# Side-chain choices in a nanobody against a Cryobacterium single-stranded DNA-binding protein

The target was a single-stranded DNA-binding protein from Cryobacterium, possibly just one domain of it. The modelled site lay mostly on its strands, with some loop residues contributing.

Target sequence: MTLHTQQSLSGFIASDPQQSVTENGETRFYVRVGQPHFRREDSGSFTVLEPSFHDLVAYRATADRALTRFAKGDSFVAEGYVRNFQFERDGEVVNREEFVAKKIGHDLARTNYDVDRTRRAVAGTERDALAAQKAVLLEAEHARAGSAVLGM

Starting nanobody: AVQLQASGGGFVQPGGSLRLSCAASGFTISTYDFGWFRQAPGKEREFVSYITSRGGTTYYADSVKGRFTISRDNSKNTVYLQMNSLRAEDTATYYCAKASGNPYLGLVDSYAYWGQGTQVTVSS

Here is the predicted structure of the unmutated complex.
Amino acid sequence: MTLHTQQSLSGFIASDPQQSVTENGETRFYVRVGQPHFRREDSGSFTVLEPSFHDLVAYRATADRALTRFAKGDSFVAEGYVRNFQFERDGEVVNREEFVAKKIGHDLARTNYDVDRTRRAVAGTERDALAAQKAVLLEAEHARAGSAVLGM
Amino acid sequence: AVQLQASGGGFVQPGGSLRLSCAASGFTISTYDFGWFRQAPGKEREFVSYITSRGGTTYYADSVKGRFTISRDNSKNTVYLQMNSLRAEDTATYYCAKASGNPYLGLVDSYAYWGQGTQVTVSS
Repeated sequence: MTLHTQQSLSGFIASDPQQSVTENGETRFYVRVGQPHFRREDSGSFTVLEPSFHDLVAYRATADRALTRFAKGDSFVAEGYVRNFQFERDGEVVNREEFVAKKIGHDLARTNYDVDRTRRAVAGTERDALAAQKAVLLEAEHARAGSAVLGM
Repeated sequence: AVQLQASGGGFVQPGGSLRLSCAASGFTISTYDFGWFRQAPGKEREFVSYITSRGGTTYYADSVKGRFTISRDNSKNTVYLQMNSLRAEDTATYYCAKASGNPYLGLVDSYAYWGQGTQVTVSS
């Protein structure tokens, strides 16, 4: 088996996240993203050039999570691919490209955050709690049904 | 309490020089990156210069390259901006900002802490 890789993109979130729905009813996440550019000077310093701006989209579960977890100014790393498409505007063909993020995360080196590791344990505990609640409701229903028969 | 105090502004003629200071209190600067920004009346805050904690790498807006020098003195817990060959278009309130992690340099929204500004006025 060979190592499977995908394209990556890193940069910063340059607009507020936008939500939409695809024709198939899937959640769509859309943002503008920026990539910084620099020119190295002979002195060893850098001149900051204008950033380039691009479209980034995500779908389904990735989109659902991203909509509440990314804000303008956040640093990110995404795995996915570039998609090119064309459309007509005022009788002219316009070429657009966008990055389709299959995965997106905050850039670890550029972000202060804590990882919530109780999620796996909480999910199991949550399922157990729901099962217990259901069992209690079923027991109460059987008790009432038994009482109704007896109470006659 | 984290605090940044920018100072050293004033009135100066074109071609003159000023040195701005950004003194930090409540934390040590040695592990943080810092940026200088400026805002002229009626304009958005714009990037001026940035210095990293590691290696002291410096970054400049094209408009100030060769005229301004950012530096740091960790022993005085202070970041500096030496401004030479000042021009009328350099007139602005200057702000220093502590980087939030490793921000994208020209992006105002990537900075967590801002000092109070110091006014620089370049007028003939």

All structures, and every call on whether a mutation helped or hurt binding, were computed rather than measured. Numbering is sequential along each chain, not by an antibody scheme. Each mutant was built on and compared with the incumbent, the best design so far.

## 1. S100Y

Ser100, in the nanobody's CDR3, only grazed target Arg110. With tyrosine there, the mutant scored below the starting design. It had no reliable pose, so poor accommodation of the large ring is only a guess.

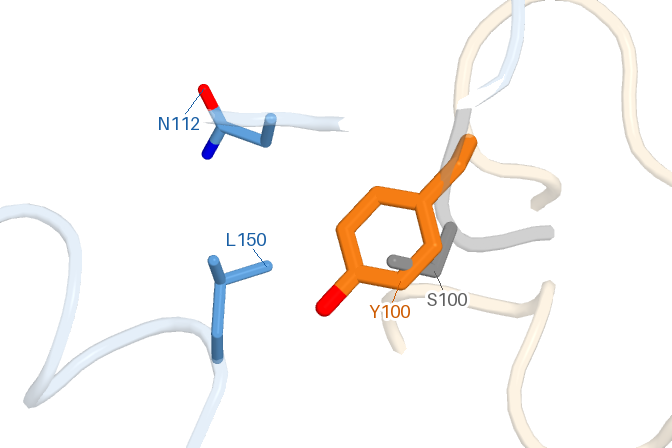
S100Y with target Asn112 and Leu150, showing the old side chain in gray, the new in orange and target residues in blue. In every panel, a dashed line is a polar contact in that particular model; a bond that most other predictions lack is treated as absent in the text.

## 2. D109E

Asp109 in CDR3 made marginal contact with target Lys72 and Gly73. The predicted effect of glutamate was positive, and this mutant became the incumbent. Glu109 rested against Gly73, probably because its extra methylene added reach while keeping the charge.

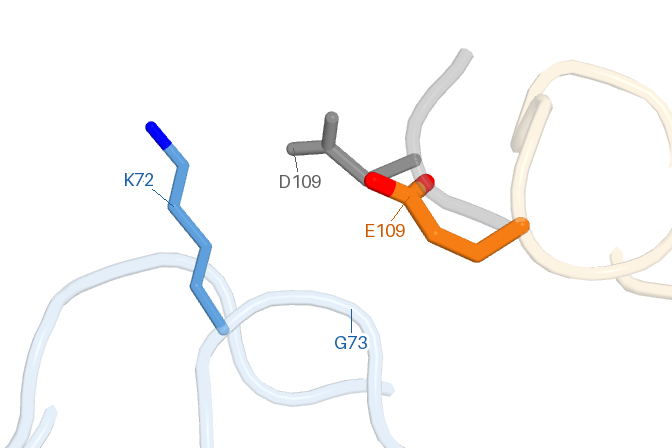
D109E with target Lys72 and Gly73.

## 3. Y59W

Tyr59 in CDR2 lay against a hydrophobic patch formed by target Phe38, Phe46 and Val48. Tryptophan came out behind in the prediction. It touched the same residues, so the contacts do not explain the loss, though the bigger ring may have fitted less well.

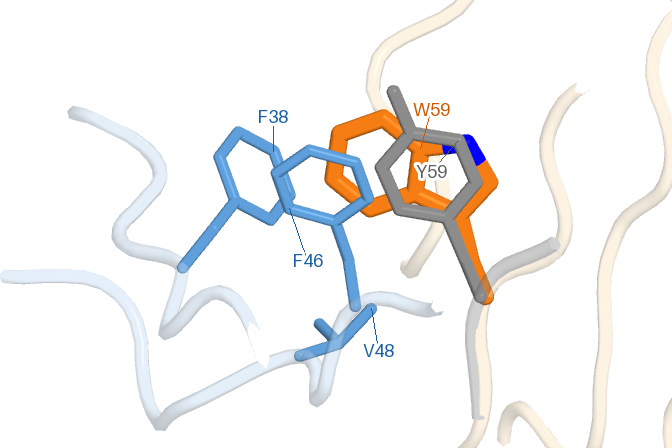
Y59W with target Phe38, Phe46 and Val48.

## 4. Y104D

Tyr104 in CDR3 contacted target Gly11, Phe12, Pro36, Ser75 and Arg110, and hydrogen-bonded to the Gly11 backbone. Aspartate was predicted to be strongly deleterious. No dependable pose emerged, but a short, charged side chain is presumably a poor substitute for a ring covering phenylalanine and proline.

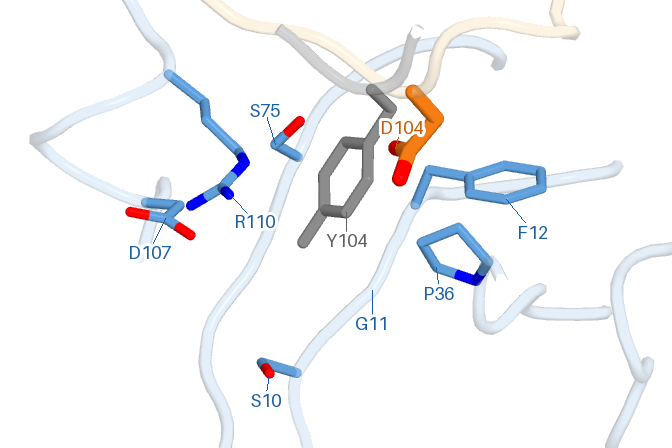
Y104D with target residues including Gly11, Phe12, Pro36 and Arg110.

## 5. Y59Q

Glutamine replaced the CDR2 tyrosine that covered target Phe38, Phe46 and Val48. The mutant scored far below the incumbent and could not be placed with confidence. Together with Y59W, this suggests that the patch prefers a ring of moderate size to either a flexible amide or a larger ring.

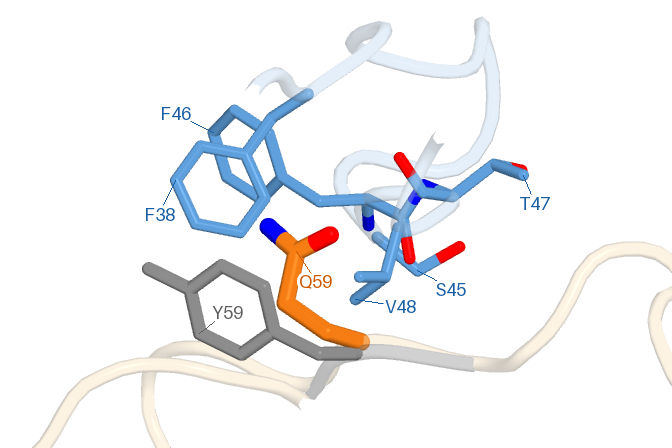
Y59Q laid onto the earlier design's pose, with target residues including Phe38, Phe46 and Val48.

## 6. L105I

Leu105 in CDR3 leaned on target Phe38. Isoleucine was predicted to be about neutral and was not kept. It also touched Phe38, as might be expected of an isomer. Binder Glu109 gained packing and a salt bridge with target Lys72, without an evident net benefit.

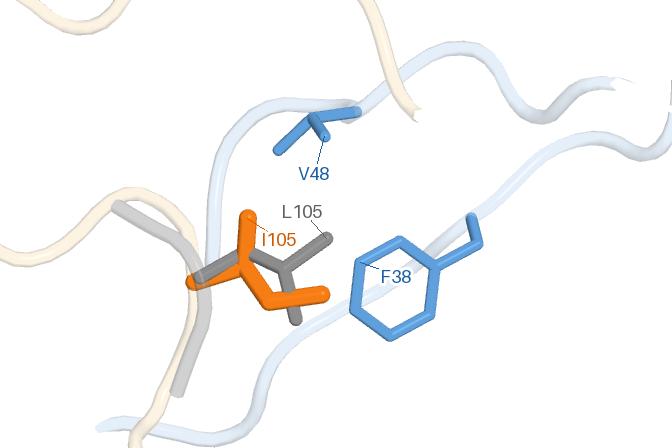
L105I with target Phe38 and Val48.

## 7. N102W

Asn102 in CDR3 sat against target Arg110 and hydrogen-bonded to it through its own backbone. Predicted affinity decreased with tryptophan. The ring still met Arg110, but the hydrogen bond disappeared, as did the contact of binder Glu109 with target Gly73. The added bulk may have displaced the loop.

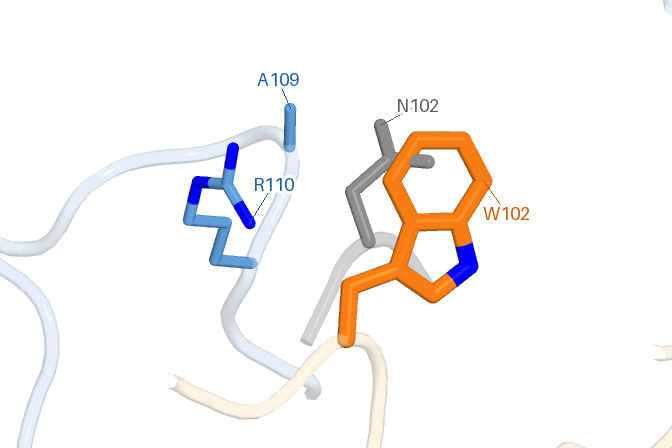
N102W with target Ala109 and Arg110.

## 8. L105P

Proline replaced binder Leu105, whose partner was target Phe38. This mutant came out ahead in the prediction and was carried forward.

Pro105 kept the Phe38 contact while its neighbours rearranged. Binder Asn102 traded packing against target Arg110 for a backbone-to-backbone hydrogen bond, and binder Glu109 gained packing and a salt bridge with target Lys72. Binder Tyr104 lost its hydrogen bond to target Gly11 and its contact with Ser75. Proline restricts the backbone and may have favored a better-fitting loop shape. The salt bridge alone is an unlikely explanation, since L105I produced it too.

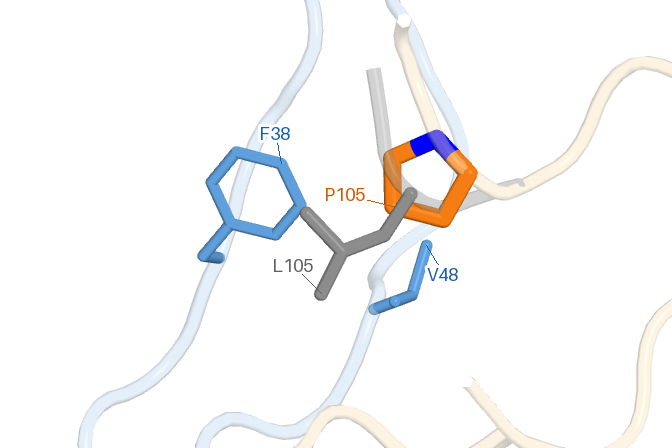
L105P with target Phe38 and Val48.

## 9. Y104I

Binder Tyr104 now spanned target Phe12, Pro36, Phe38, Val48 and Pro51. The predicted effect of isoleucine was negative. It retained Phe12 and Pro36 and picked up Arg110, but no longer reached the rest. Nearby hydrogen bonds also shifted, with both gains and losses. Hydrophobicity apparently could not replace the ring's breadth.

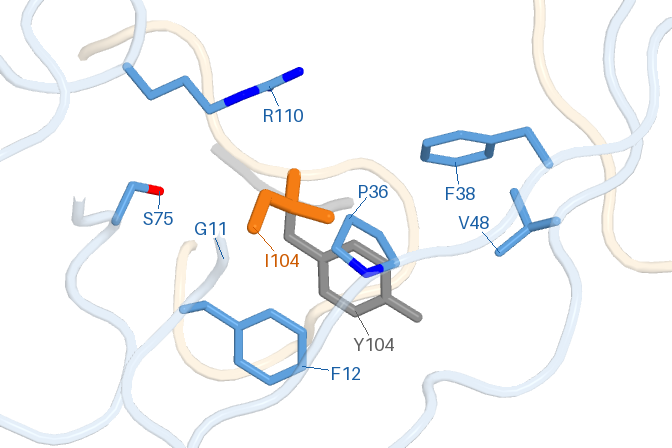
Y104I with target residues including Phe12, Pro36, Phe38 and Arg110.

## 10. Y104P

The same tyrosine, stretching from target Phe12 and Pro36 to Phe38, Val48 and Pro51, was changed to proline. The mutant scored below the incumbent. Pro104 touched only Pro36, and the binder lost its backbone-to-backbone bond with target Arg110 and its salt bridge with Lys72. Proline was probably too small to cover this surface.

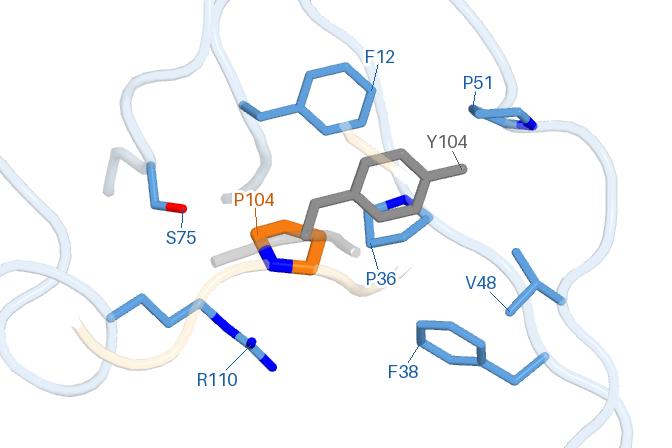
Y104P with target residues including Phe12, Pro36, Phe38 and Pro51.

## 11. P105W

Binder Pro105, resting on target Phe38, became tryptophan. Predicted affinity decreased sharply. Trp105 reached target Val48 as well as Phe38, but binder Asn102 lost its backbone-to-backbone bond with target Arg110. Loop shape seems to have mattered more than added contact.

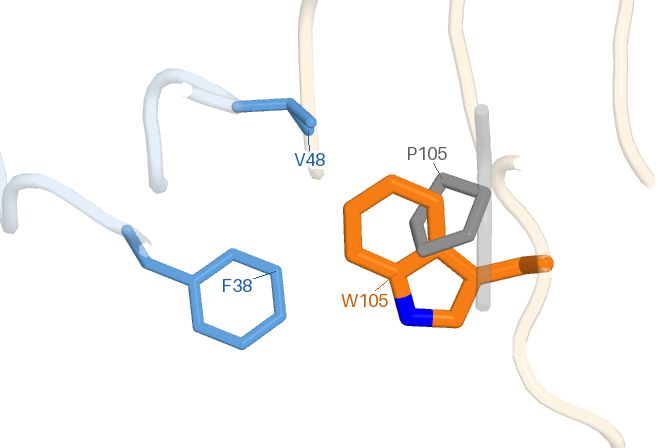
P105W with target Phe38 and Val48.

## 12. L107M

Leu107 in CDR3 touched only target Phe12 in the incumbent. Methionine was predicted to be beneficial and was retained. Met107 kept Phe12 and added target Lys72 and Gly73, likely because a longer, unbranched side chain could extend farther along the surface.

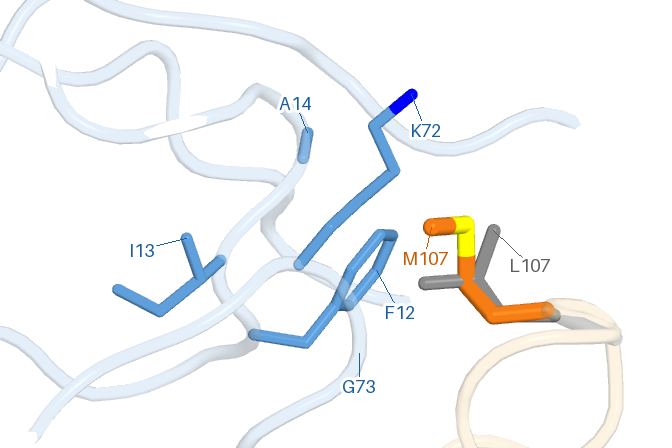
L107M with target residues including Phe12, Lys72 and Gly73.

## 13. Y104I with Met107 present

Binder Tyr104 still covered target Phe12, Pro36, Phe38, Val48 and Pro51 when isoleucine was tried again. This time the mutant came out far behind in the prediction. Ile104 again met only Phe12, Pro36 and Arg110, and nearby hydrogen bonds shifted. Binder Glu109 also lost its salt bridge to target Lys72, which may have contributed to the larger penalty.

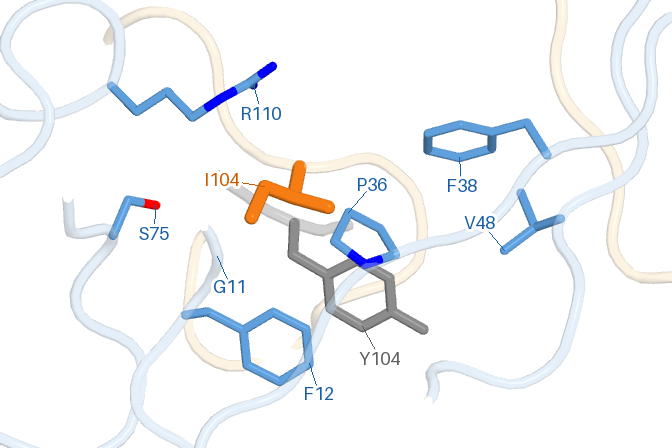
Y104I with target residues including Phe12, Pro36, Val48 and Arg110.

## 14. P105F

Phenylalanine took the place of binder Pro105 against target Phe38. The predicted effect was strongly negative. Phe105 contacted Phe38 and Val48, while binder Tyr104 lost Val48. The backbone-to-backbone bond with target Arg110 went too, as did the hydrogen bond from binder Ser110 to target Gly73. A large ring here may crowd its neighbour and distort the loop.

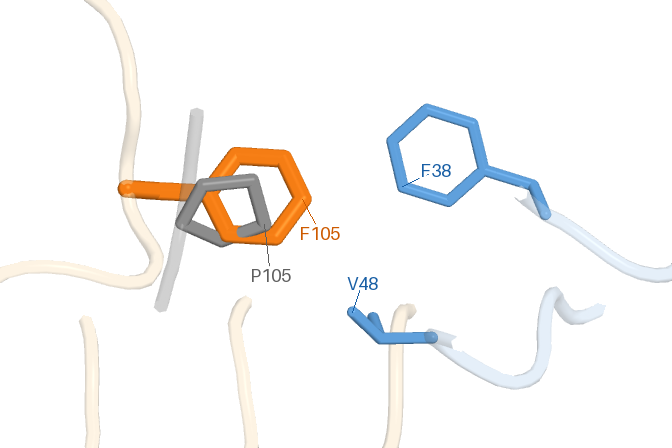
P105F with target Phe38 and Val48.

## 15. N102D

Binder Asn102 by now hydrogen-bonded to target Arg110 through both backbone and side chain. The aspartate mutant scored far below the incumbent. Yet Asp102 kept the backbone bonds, packed against Arg110 and formed a salt bridge with it, so the contacts do not account for the result. One possibility is that stripping water from the charge cost more than the pairing returned.

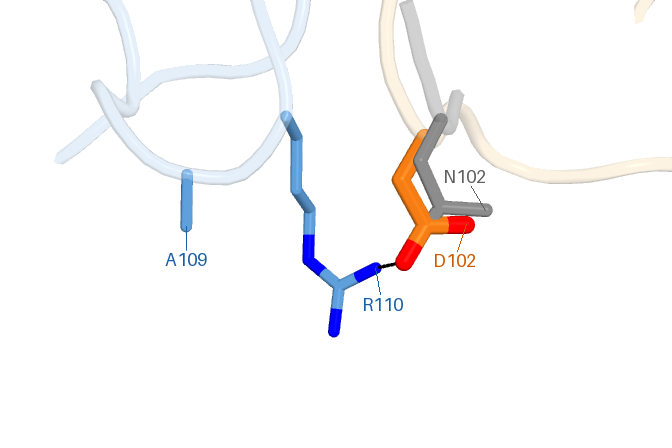
N102D with target Ala109 and Arg110.

## 16. P105L

Binder Pro105, in contact with target Phe38, was returned to leucine. The reversal was predicted to be strongly deleterious. Leu105 touched Phe38 and Val48, but binder Tyr104 lost Val48, and the binder also gave up a hydrogen bond to target Arg110 and the salt bridge to Lys72. This again fits a role for proline in organizing the loop.

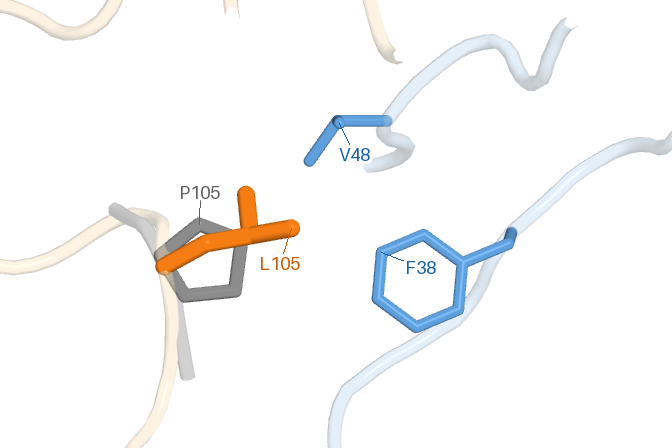
P105L with target Phe38 and Val48.

## What this target wants from a binder

The best design combined D109E, L105P and L107M. It scored far above the start, with a confidently predicted interface.

Final sequence: AVQLQASGGGFVQPGGSLRLSCAASGFTISTYDFGWFRQAPGKEREFVSYITSRGGTTYYADSVKGRFTISRDNSKNTVYLQMNSLRAEDTATYYCAKASGNPYPGMVESYAYWGQGTQVTVSS

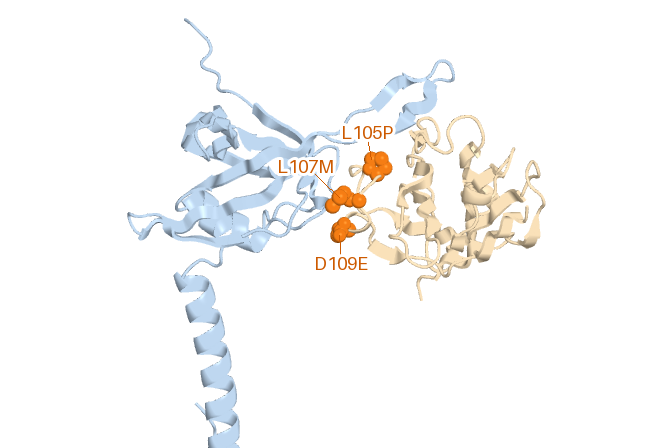
The final complex, with the target in pale blue, the binder in pale orange and side chains that differ from the start as orange spheres.

Part of the modelled interface came from CDR2 and the adjoining framework. Binder Thr58 and Tyr60 paired through their backbones with the target strand carrying Phe46 and Val48, and binder Asp62 formed a salt bridge with target Arg39, although none of these positions was varied. At binder position 59, the predictions favor tyrosine over tryptophan or glutamine.

In CDR3, they favor neutral Asn102 for hydrogen bonding to target Arg110, the broad ring of Tyr104 across the hydrophobic surface, and compact, rigid Pro105 against target Phe38. They also favor the longer reach of Met107 and Glu109 toward target Lys72 and Gly73. They argue against tyrosine at 100, tryptophan or aspartate at 102, smaller nonaromatic residues at 104, and leucine or large aromatics at 105, even where such a mutation adds a contact.